# Shaping a minibinder against Cmr5

The target is Cmr5, a protein associated with the CRISPR type III-B/RAMP module, from Moraxellaceae. The site is a mostly helical surface, which an 87-residue minibinder meets with its helices 1 and 4. All structures and binding effects here come from computation, and none should be taken as an experimental result.

Target sequence: MTQISVQKNTIQSRDQLRAKHALKAIEDLKSQNADSAKVKSAVSGLPAMIHMNGLGHAFAFFMSDVKNFPERQKIVNIVFDWLSHEAKVLDKAGLTALSAITQTDLQTYQIAQQEAQAYLLWLKKFARALLTDDKGE

Starting binder: MEFSRRFRRDLSFMRDFLIDFLEDYGNDDLLEQLEEADDDDIIDIFDKVVDWAEENADSFPEEEYWQVDLFAKQFARLRRRYERMVQ

This is the structural model for those sequences.
């Protein structure tokens, strides 16, 4: 039986690409010895905050106290990398996450918000599956 | 009558958040109730979780208090919408 030729550039769904990016991001956080409890807290709270208050407010809140919560900045950067670099729903153009969000129009903002939610579903699942939580604190 | 699609989505985000919170901060009784909740029970169970979290706020690390504040405020909005739908 001859080898079946597989197309090298196999098309993946957007949801598969979200999962791939999120898995790598969590594995990177684990290799950096990020505080597992704080990462899980951030990814668990962020979807509800985006849904209720909007993407811009949620990112601004997470960025407001980086000294006490450096994990929040890491999570914002991970989500923004997905939105700008991979999904291309926000124009990075040398901008920070907050600048990109404040400069986009309403329709692009709403698309980015929906895309962030779809992405965060995977990020949360992988954080909770792969980061240890057997320490109480 | 059934909940609207938007209201179910709002409930879903809140339910997922509270499950994670209860898993992390330990109330197995409320976690079980929340995991078994249906449409008839879900708002009352959210009430119980919010009340428990507010009564036990001093038991959580201060850096995690934003979670209690977040869902208490957002749940008040959901509860008000729910009450209009059943009255």
């Amino acid at each position: 039986m001859t080898q079946i030729s597989v197309q090298k550039n196999t098309i993946q769904s957007r949801d598969q690409l979200r999962a791939k990016h999120a898995l790598k991001a969590i594995e990177d956080l684990k290799s950096q010895n990020a505080d597992s409890a704080k990462v899980k807290s951030a990814v668990s709270g962020l979807p509800a905050m985006i849904h209720m208050n909007g993407l811009g407010h949620a990112f601004a809140f997470f960025m407001s106290d980086v000294k006490n919560f450096p994990e929040r900045q890491k999570i914002v950067n991970i989500v923004f990398d997905w939105l700008s670099h991979e999904a291309k729903v926000l124009d990075k153009a040398g901008l920070t996450a907050l600048s990109a969000i404040t400069q986009t129009d309403l329709q692009t903002y709403q698309i980015a918000q929906q895309e962030a939610q779809a992405y965060l579903l995977w990020l949360k699942k992988f954080a909770r599956a792969l980061l240890t939580d057997d320490k109480g604190e | 009558m059934e909940f609207s699609r938007r209201f179910r989505r709002d409930l879903s985000f809140m339910r997922d958040f509270l499950i994670d919170f209860l898993e992390d901060y330990g109330n197995d009784d409320l976690l079980e109730q929340l995991e078994e909740a249906d449409d008839d029970d879900i708002i009352d169970i959210f009430d119980k979780v919010v009340d428990w979290a507010e009564e036990n706020a001093d038991s959580f690390p201060e850096e995690e208090y934003w979670q209690v504040d977040l869902f208490a405020k957002q749940f008040a909005r959901l509860r008000r919408r729910y009450e209009r739908m059943v009255q």

Each step makes one or more swaps in the binder and is compared with the current lead, the best design up to that point.

## Opposite the target's Phe69, Arg72 and His51

What does Glu63→Leu in helix 4 do to the starting design? Predicted binding is reduced, and the swap is dropped. The glutamate lies against the target's Phe69, which might seem a natural partner for leucine. The variant cannot be placed reliably on the target, however, so its contacts offer no explanation.

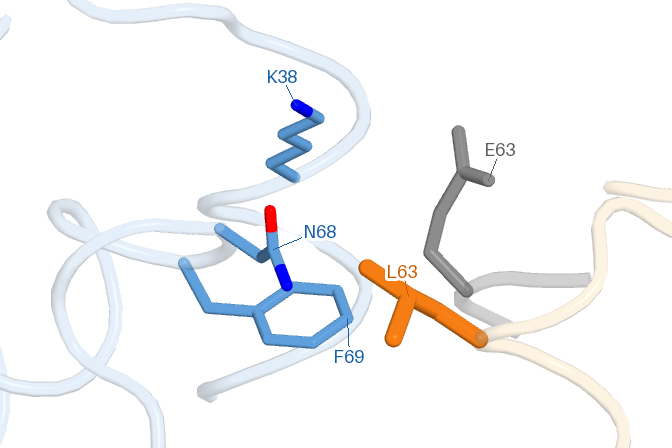
Glu63→Leu laid onto the earlier design's pose near target Lys38, Asn68 and Phe69, with the old side chain gray, the new one orange and target residues blue. These views use one predicted model apiece and draw its polar contacts as dashes; the text goes by what most predictions agree on, which may be fewer bonds.

How does Trp66→Asp, a turn further along, fare? It is predicted to improve binding and becomes the current lead. Tryptophan rests on the target's Met49, Phe61, Phe62 and Arg72. Aspartate keeps only Phe61 as a packing partner but forms a salt bridge with Arg72. The binder's Glu62 and Gln67 now reach target Phe69 and Met49 respectively, and Glu63 gains a backbone hydrogen bond with target Arg72. Charge pairing and a closer fit of the neighbors probably outweigh the lost aromatic surface and some lost helix 1 contact.

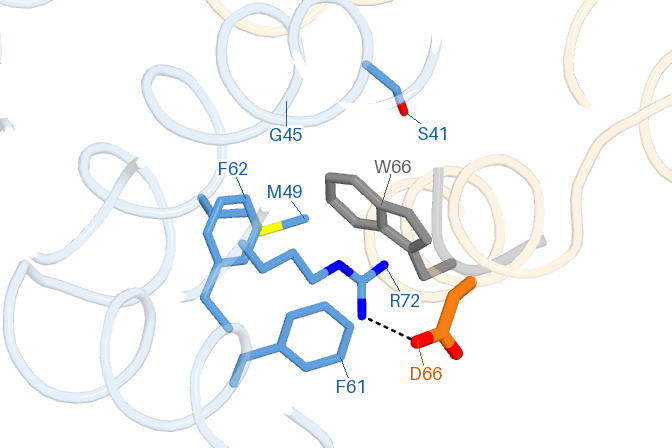
Trp66→Asp with target Met49, Phe61, Phe62 and Arg72.

What follows from Phe13→Asn in helix 1? The calculation strongly disfavors it, and Phe13 stays. The ring covers the target's Pro47, Ala48, His51 and Gln117, whereas the asparagine variant has no dependable binding arrangement. A small polar amide probably cannot replace a broad, flat surface on this patch.

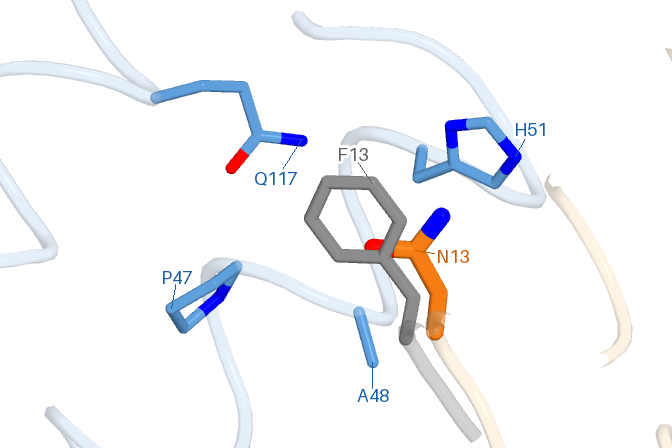
Phe13→Asn with target Pro47, Ala48, His51 and Gln117.

What happens with Gln67→Leu/Leu70→Phe? Predicted binding is greatly improved, and both swaps enter the current lead. Gln67 hydrogen-bonds to the target's Ser41 and leans on Met49. Leucine gives up that bonding and only brushes those residues, along with Phe61, Phe62 and Arg72. At binder position 70, contact moves from target Met49 and Phe61 to Ala48, Met49 and Met52. Flexible methionines pack well around aromatic rings, which may help, but this step cannot divide the credit between the swaps.

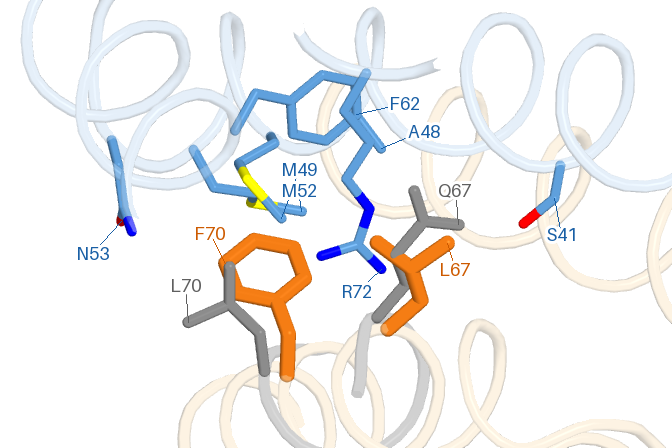
Gln67→Leu/Leu70→Phe with target Ser41, Ala48, Met49, Met52, Phe62 and Arg72.

And Glu63→Phe? This swap is favored by the calculation and is carried forward. Phenylalanine keeps the glutamate's contacts with target Lys38 and Phe69 and the backbone hydrogen bond with Arg72, while adding Ala37 and Ser41. Leucine here was predicted to impair binding, although in an earlier design, so the ring's reach and shape probably matter more than hydrophobicity alone.

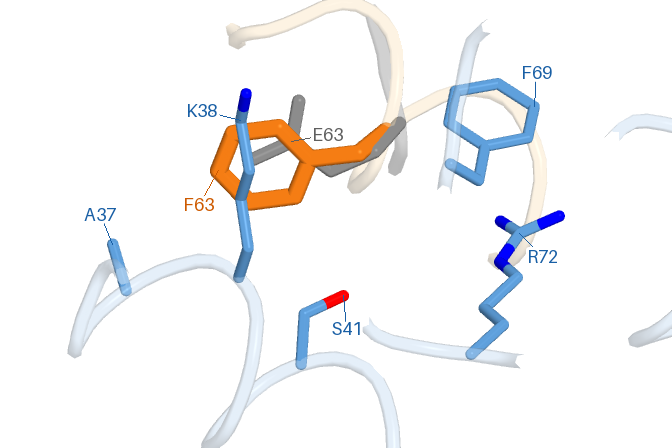
Glu63→Phe with target Ala37, Lys38, Ser41, Phe69 and Arg72.

## The helix 1 face

How does the design respond to Asp10→Ser/Asp20→Phe? Predicted binding falls sharply, so both aspartates stay. Asp10 hydrogen-bonds to the target's His51. Asp20 hydrogen-bonds to target Ser44 and forms salt bridges with Lys124 and Arg128. The variant's position on the target is uncertain. Losing an acid between basic side chains is a plausible cause, but either swap could be responsible.

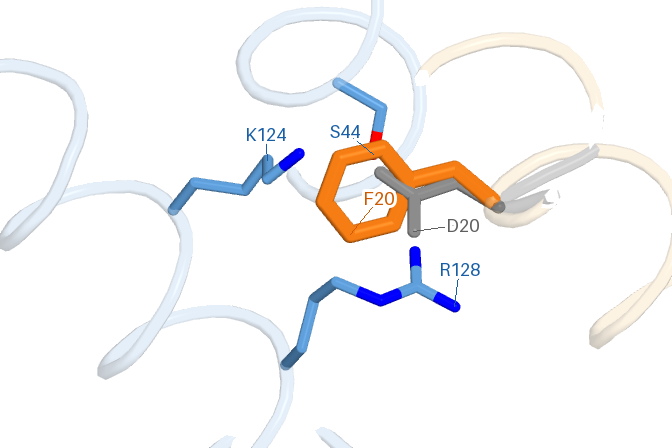
Asp20→Phe laid onto the earlier design's pose, with target Ser44, Lys124 and Arg128.

What is the effect of Phe13→Tyr? Predicted binding is essentially unchanged, and the current lead keeps phenylalanine. Tyrosine covers the same target residues, Pro47, Ala48, His51 and Gln117, and its hydroxyl finds no hydrogen-bond partner on the target. The ring appears to be what counts.

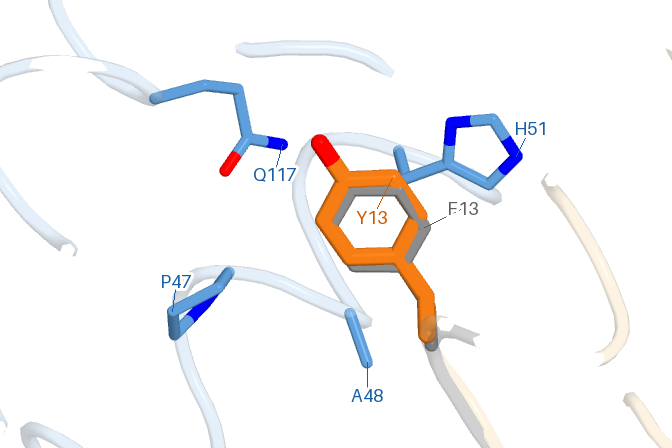
Phe13→Tyr with target Pro47, Ala48, His51 and Gln117.

What about Arg5→Pro/Phe13→Tyr/Gln74→Val? Together they are predicted to improve binding, and all three join the current lead. Neither arginine nor proline at position 5 holds a lasting contact with the target, and Tyr13 sits where phenylalanine did. Valine, like the glutamine before it, rests on target Met52, while the binder's Phe17 regains contact with target Ser44. Tyrosine alone made little difference, which points toward the other swaps or the combination. A nonpolar valine plausibly suits the methionine, but its contribution is not isolated.

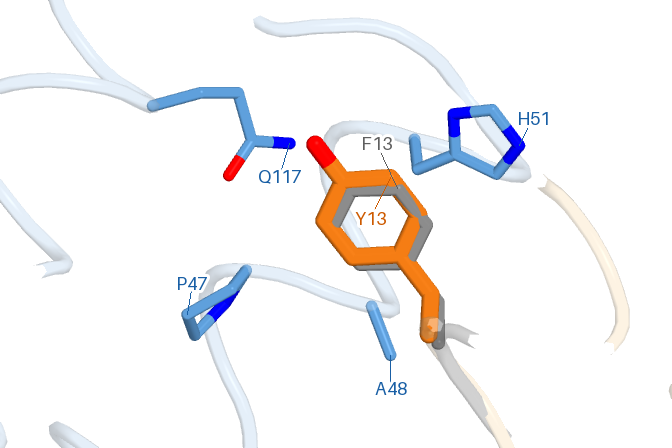
Phe13→Tyr, one of this step's swaps, with target Pro47, Ala48, His51 and Gln117.

Where does Asp24→Gln lead? Predicted binding is greatly reduced, and the swap is set aside. Aspartate forms a salt bridge with the target's Arg128, whereas glutamine hydrogen-bonds to Ser41. The binder's Phe71 also picks up target Gly45. These new contacts apparently fail to repay the lost charge pair, even though the binder's Asp20 and Glu23 also face that arginine.

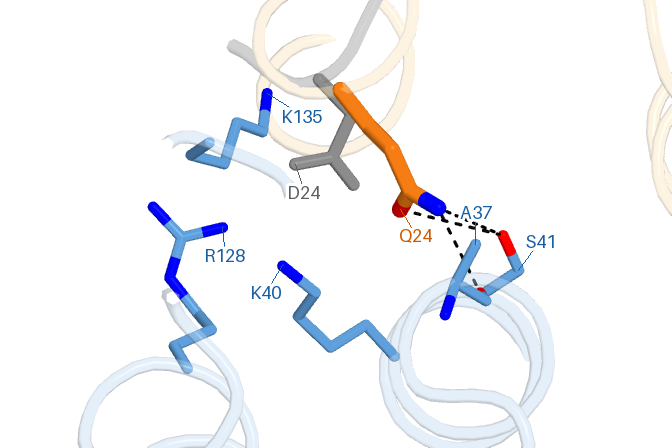
Asp24→Gln with target Lys40, Ser41 and Arg128.

## Around the target's Met49 and Met52

How does Asp10→Glu/Leu67→Ile/Phe70→Met compare? It is strongly disfavored by the calculation, and none of the swaps is kept. Glu10 touches the target's His51 and Met52 but lacks the aspartate's hydrogen bond to His51. Ile67 settles against target Arg72 in place of leucine's light, scattered contacts. Met70 keeps target Met49 but trades Met52 for Phe61. New contacts from the binder's Phe71 to target Gly45, and from its Arg77 to target Asn53, do not appear to compensate. Chemically similar swaps can add up to a large predicted loss, though the blame cannot be assigned here.

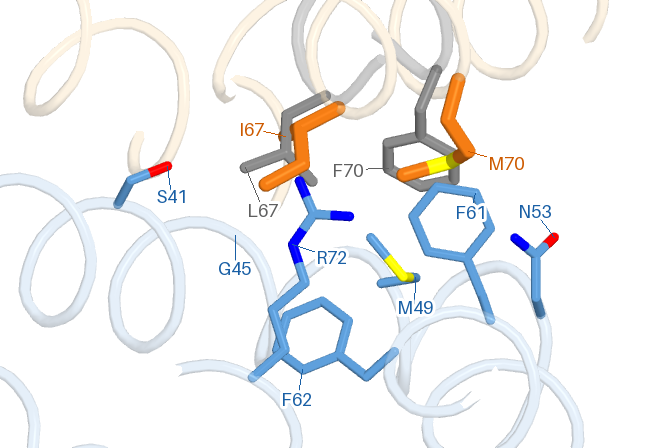
Leu67→Ile/Phe70→Met with target Met49, Phe61, Phe62 and Arg72.

What does Leu78→Glu bring? It is predicted to impair binding severely, and leucine stays. Leucine only grazes the target's Met52, and glutamate makes no lasting contact. Far away, the binder's Asp20 stops packing against target Lys124. These small changes do not explain so large an effect. A charge beside a nonpolar patch, or a disturbance of the binder's own fold, might contribute.

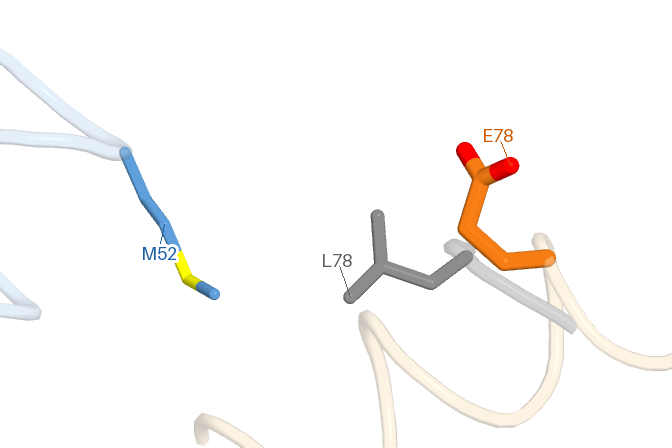
Leu78→Glu with target Met52.

What comes of Phe71→Tyr? Predicted binding is reduced, so the current lead retains phenylalanine, which lies against the target's Ala48. Tyrosine keeps that contact, adds Gly45 and hydrogen-bonds to the backbone of Gly45 and Met49. The contacts alone would suggest a gain. One possibility is that burying a hydroxyl against the target helix costs more in lost hydration and crowding than the bonds return.

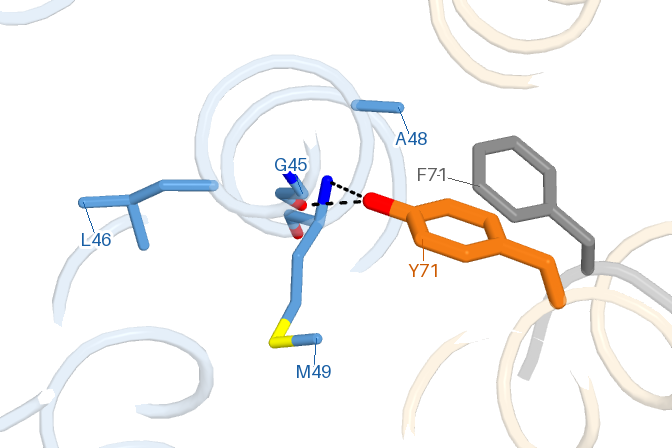
Phe71→Tyr with target Gly45, Leu46, Ala48 and Met49.

What if Phe70→Leu restores the starting residue? The calculation disfavors the reversal, and Phe70 remains. The ring spans the target's Met49 and Met52, while leucine touches Met49 and Phe61, as methionine did at this position. This single swap shows that Phe70 contributes to predicted binding in its own right, probably by reaching Met52.

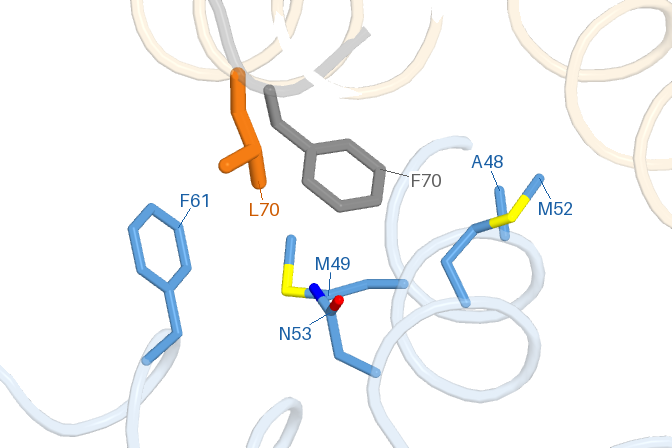
Phe70→Leu with target Ala48, Met49, Met52 and Phe61.

## Near the target's Ser41, Ser44 and His51

How does Leu67→Glu turn out? It is predicted to impair binding and is not adopted. Leucine sits loosely among the target's Ser41, Gly45, Met49, Phe61, Phe62 and Arg72. Glutamate hydrogen-bonds to Ser41 and leans on Met49, while the binder's Phe17 loses target Ser44. The acid forms no salt bridge with Arg72, so it may be left poorly compensated in partly nonpolar surroundings, close to the binder's own Glu64 and Asp66.

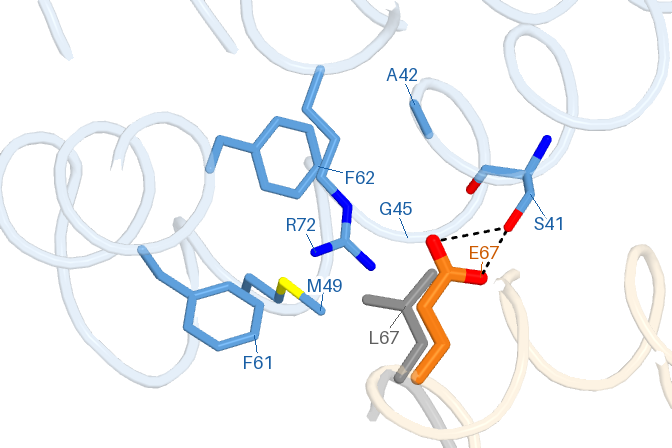
Leu67→Glu with target Ser41, Met49, Phe61, Phe62 and Arg72.

What is the result of Asp20→Trp/Phe63→Val/Arg77→Ser? Predicted binding is greatly reduced, and the current lead stands. The swaps remove the acid that engages target Ser44, Lys124 and Arg128, the ring beside target Lys38 and Phe69, and an arginine that only skims target Asn53. No trustworthy complex emerges, and the effects cannot be separated. Both variants with an aromatic residue at position 20 fare badly in the calculation, but each carries other swaps.

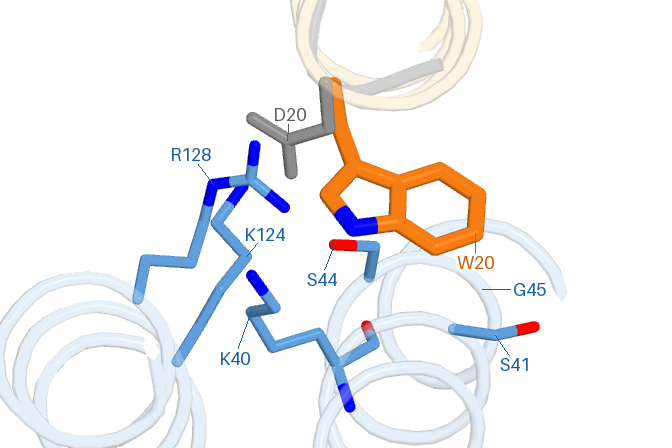
Asp20→Trp laid onto the earlier design's pose, with target Ser44, Lys124 and Arg128.

What does Leu67→Arg do? It leaves predicted binding about the same, and leucine is retained. Arginine lies against the target's Ser41 and hydrogen-bonds to it. Elsewhere, the binder's Phe17 shifts from target Ser44 to Ala48, Asp20 exchanges its hydrogen bond to target Ser44 for a backbone one with Arg128, and Phe63 loses its bond with target Arg72. Gains and losses seem to cancel. Position 67 can therefore accept a charge, perhaps when it is positive and carried on a long, partly nonpolar chain.

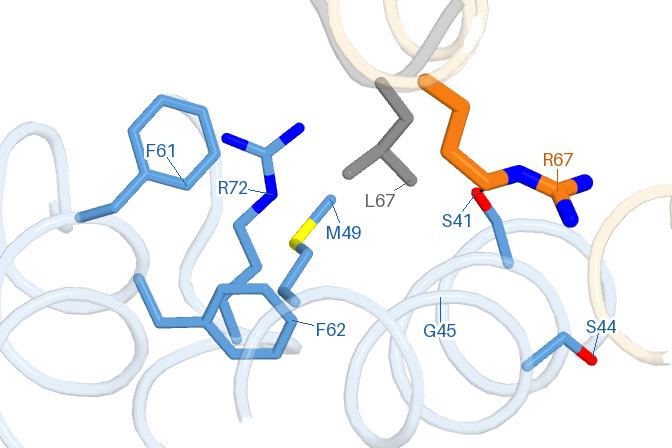
Leu67→Arg with target Ser41, Ser44, Met49 and Arg72.

How does Arg9→Glu/Tyr13→Ile/Glu64→Asp perform? The combination is predicted to impair binding substantially and is discarded. Glu9 sits more fully against the target's His51 than arginine does, and Asp64 keeps the hydrogen bond to target Ser41. Ile13 holds target Ala48 and His51 and adds Met52, but lets go of Pro47 and Gln117. The binder's Phe63 also shifts, and its Asp20 no longer packs against target Lys124. Loss of the ring is a reasonable suspect given the asparagine result, though it is not tested alone here.

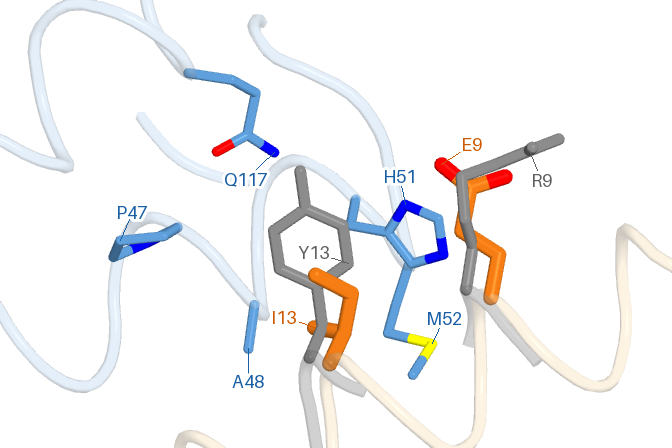
Tyr13→Ile/Arg9→Glu with target Pro47, Ala48, His51, Met52 and Gln117.

## The whole interface

The best design overall carries Arg5→Pro/Phe13→Tyr/Glu63→Phe/Trp66→Asp/Gln67→Leu/Leu70→Phe/Gln74→Val. Its predicted binding is far better than that of the starting design, and its interface is modelled with confidence.

Final binder: MEFSPRFRRDLSYMRDFLIDFLEDYGNDDLLEQLEEADDDDIIDIFDKVVDWAEENADSFPEFEYDLVDFFAKVFARLRRRYERMVQ

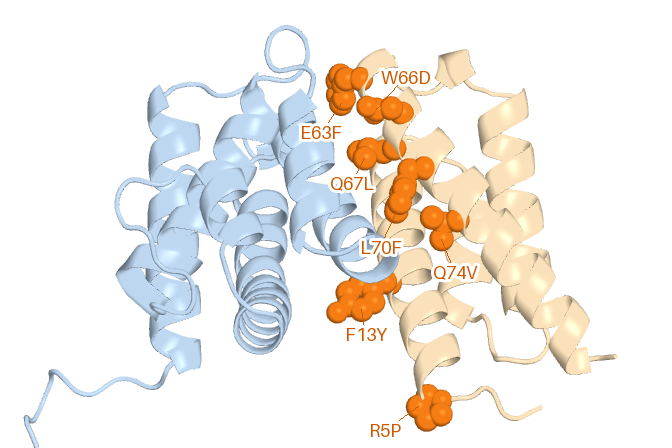
The whole final complex, with the target pale blue, the binder pale orange and side chains that differ from the start as orange spheres.

On helix 1, the predictions favor an aromatic ring at position 13, either phenylalanine or tyrosine, over the target's Pro47, Ala48, His51 and Gln117. They also favor acids facing target Lys124 and Arg128. The evidence is direct for the binder's Asp24 and comes from combined swaps for Asp20, while Glu23 adds a modelled salt bridge. The binder's Asp10 and Phe17 complete this face, meeting target His51 and Ser44 respectively.

On helix 4, the predictions favor phenylalanine at 63 beside target Phe69, aspartate at 66 paired with target Arg72, phenylalanine at 70 across target Met49 and Met52, and phenylalanine at 71 against target Ala48. The binder's Glu64 bonds to target Ser41, its Val74 and Leu78 give nonpolar cover near target Met52, and position 67 accepts leucine or arginine.

The calculations argue against a small polar residue at binder position 13, a neutral amide at 24, leucine at 63 or 70, tryptophan at 66, tyrosine at 71 and glutamate at 67 or 78. Overall, they favor well-fitted rings on the nonpolar patches and acids paired with the target's basic side chains, and an added hydrogen bond is no guarantee of a predicted gain.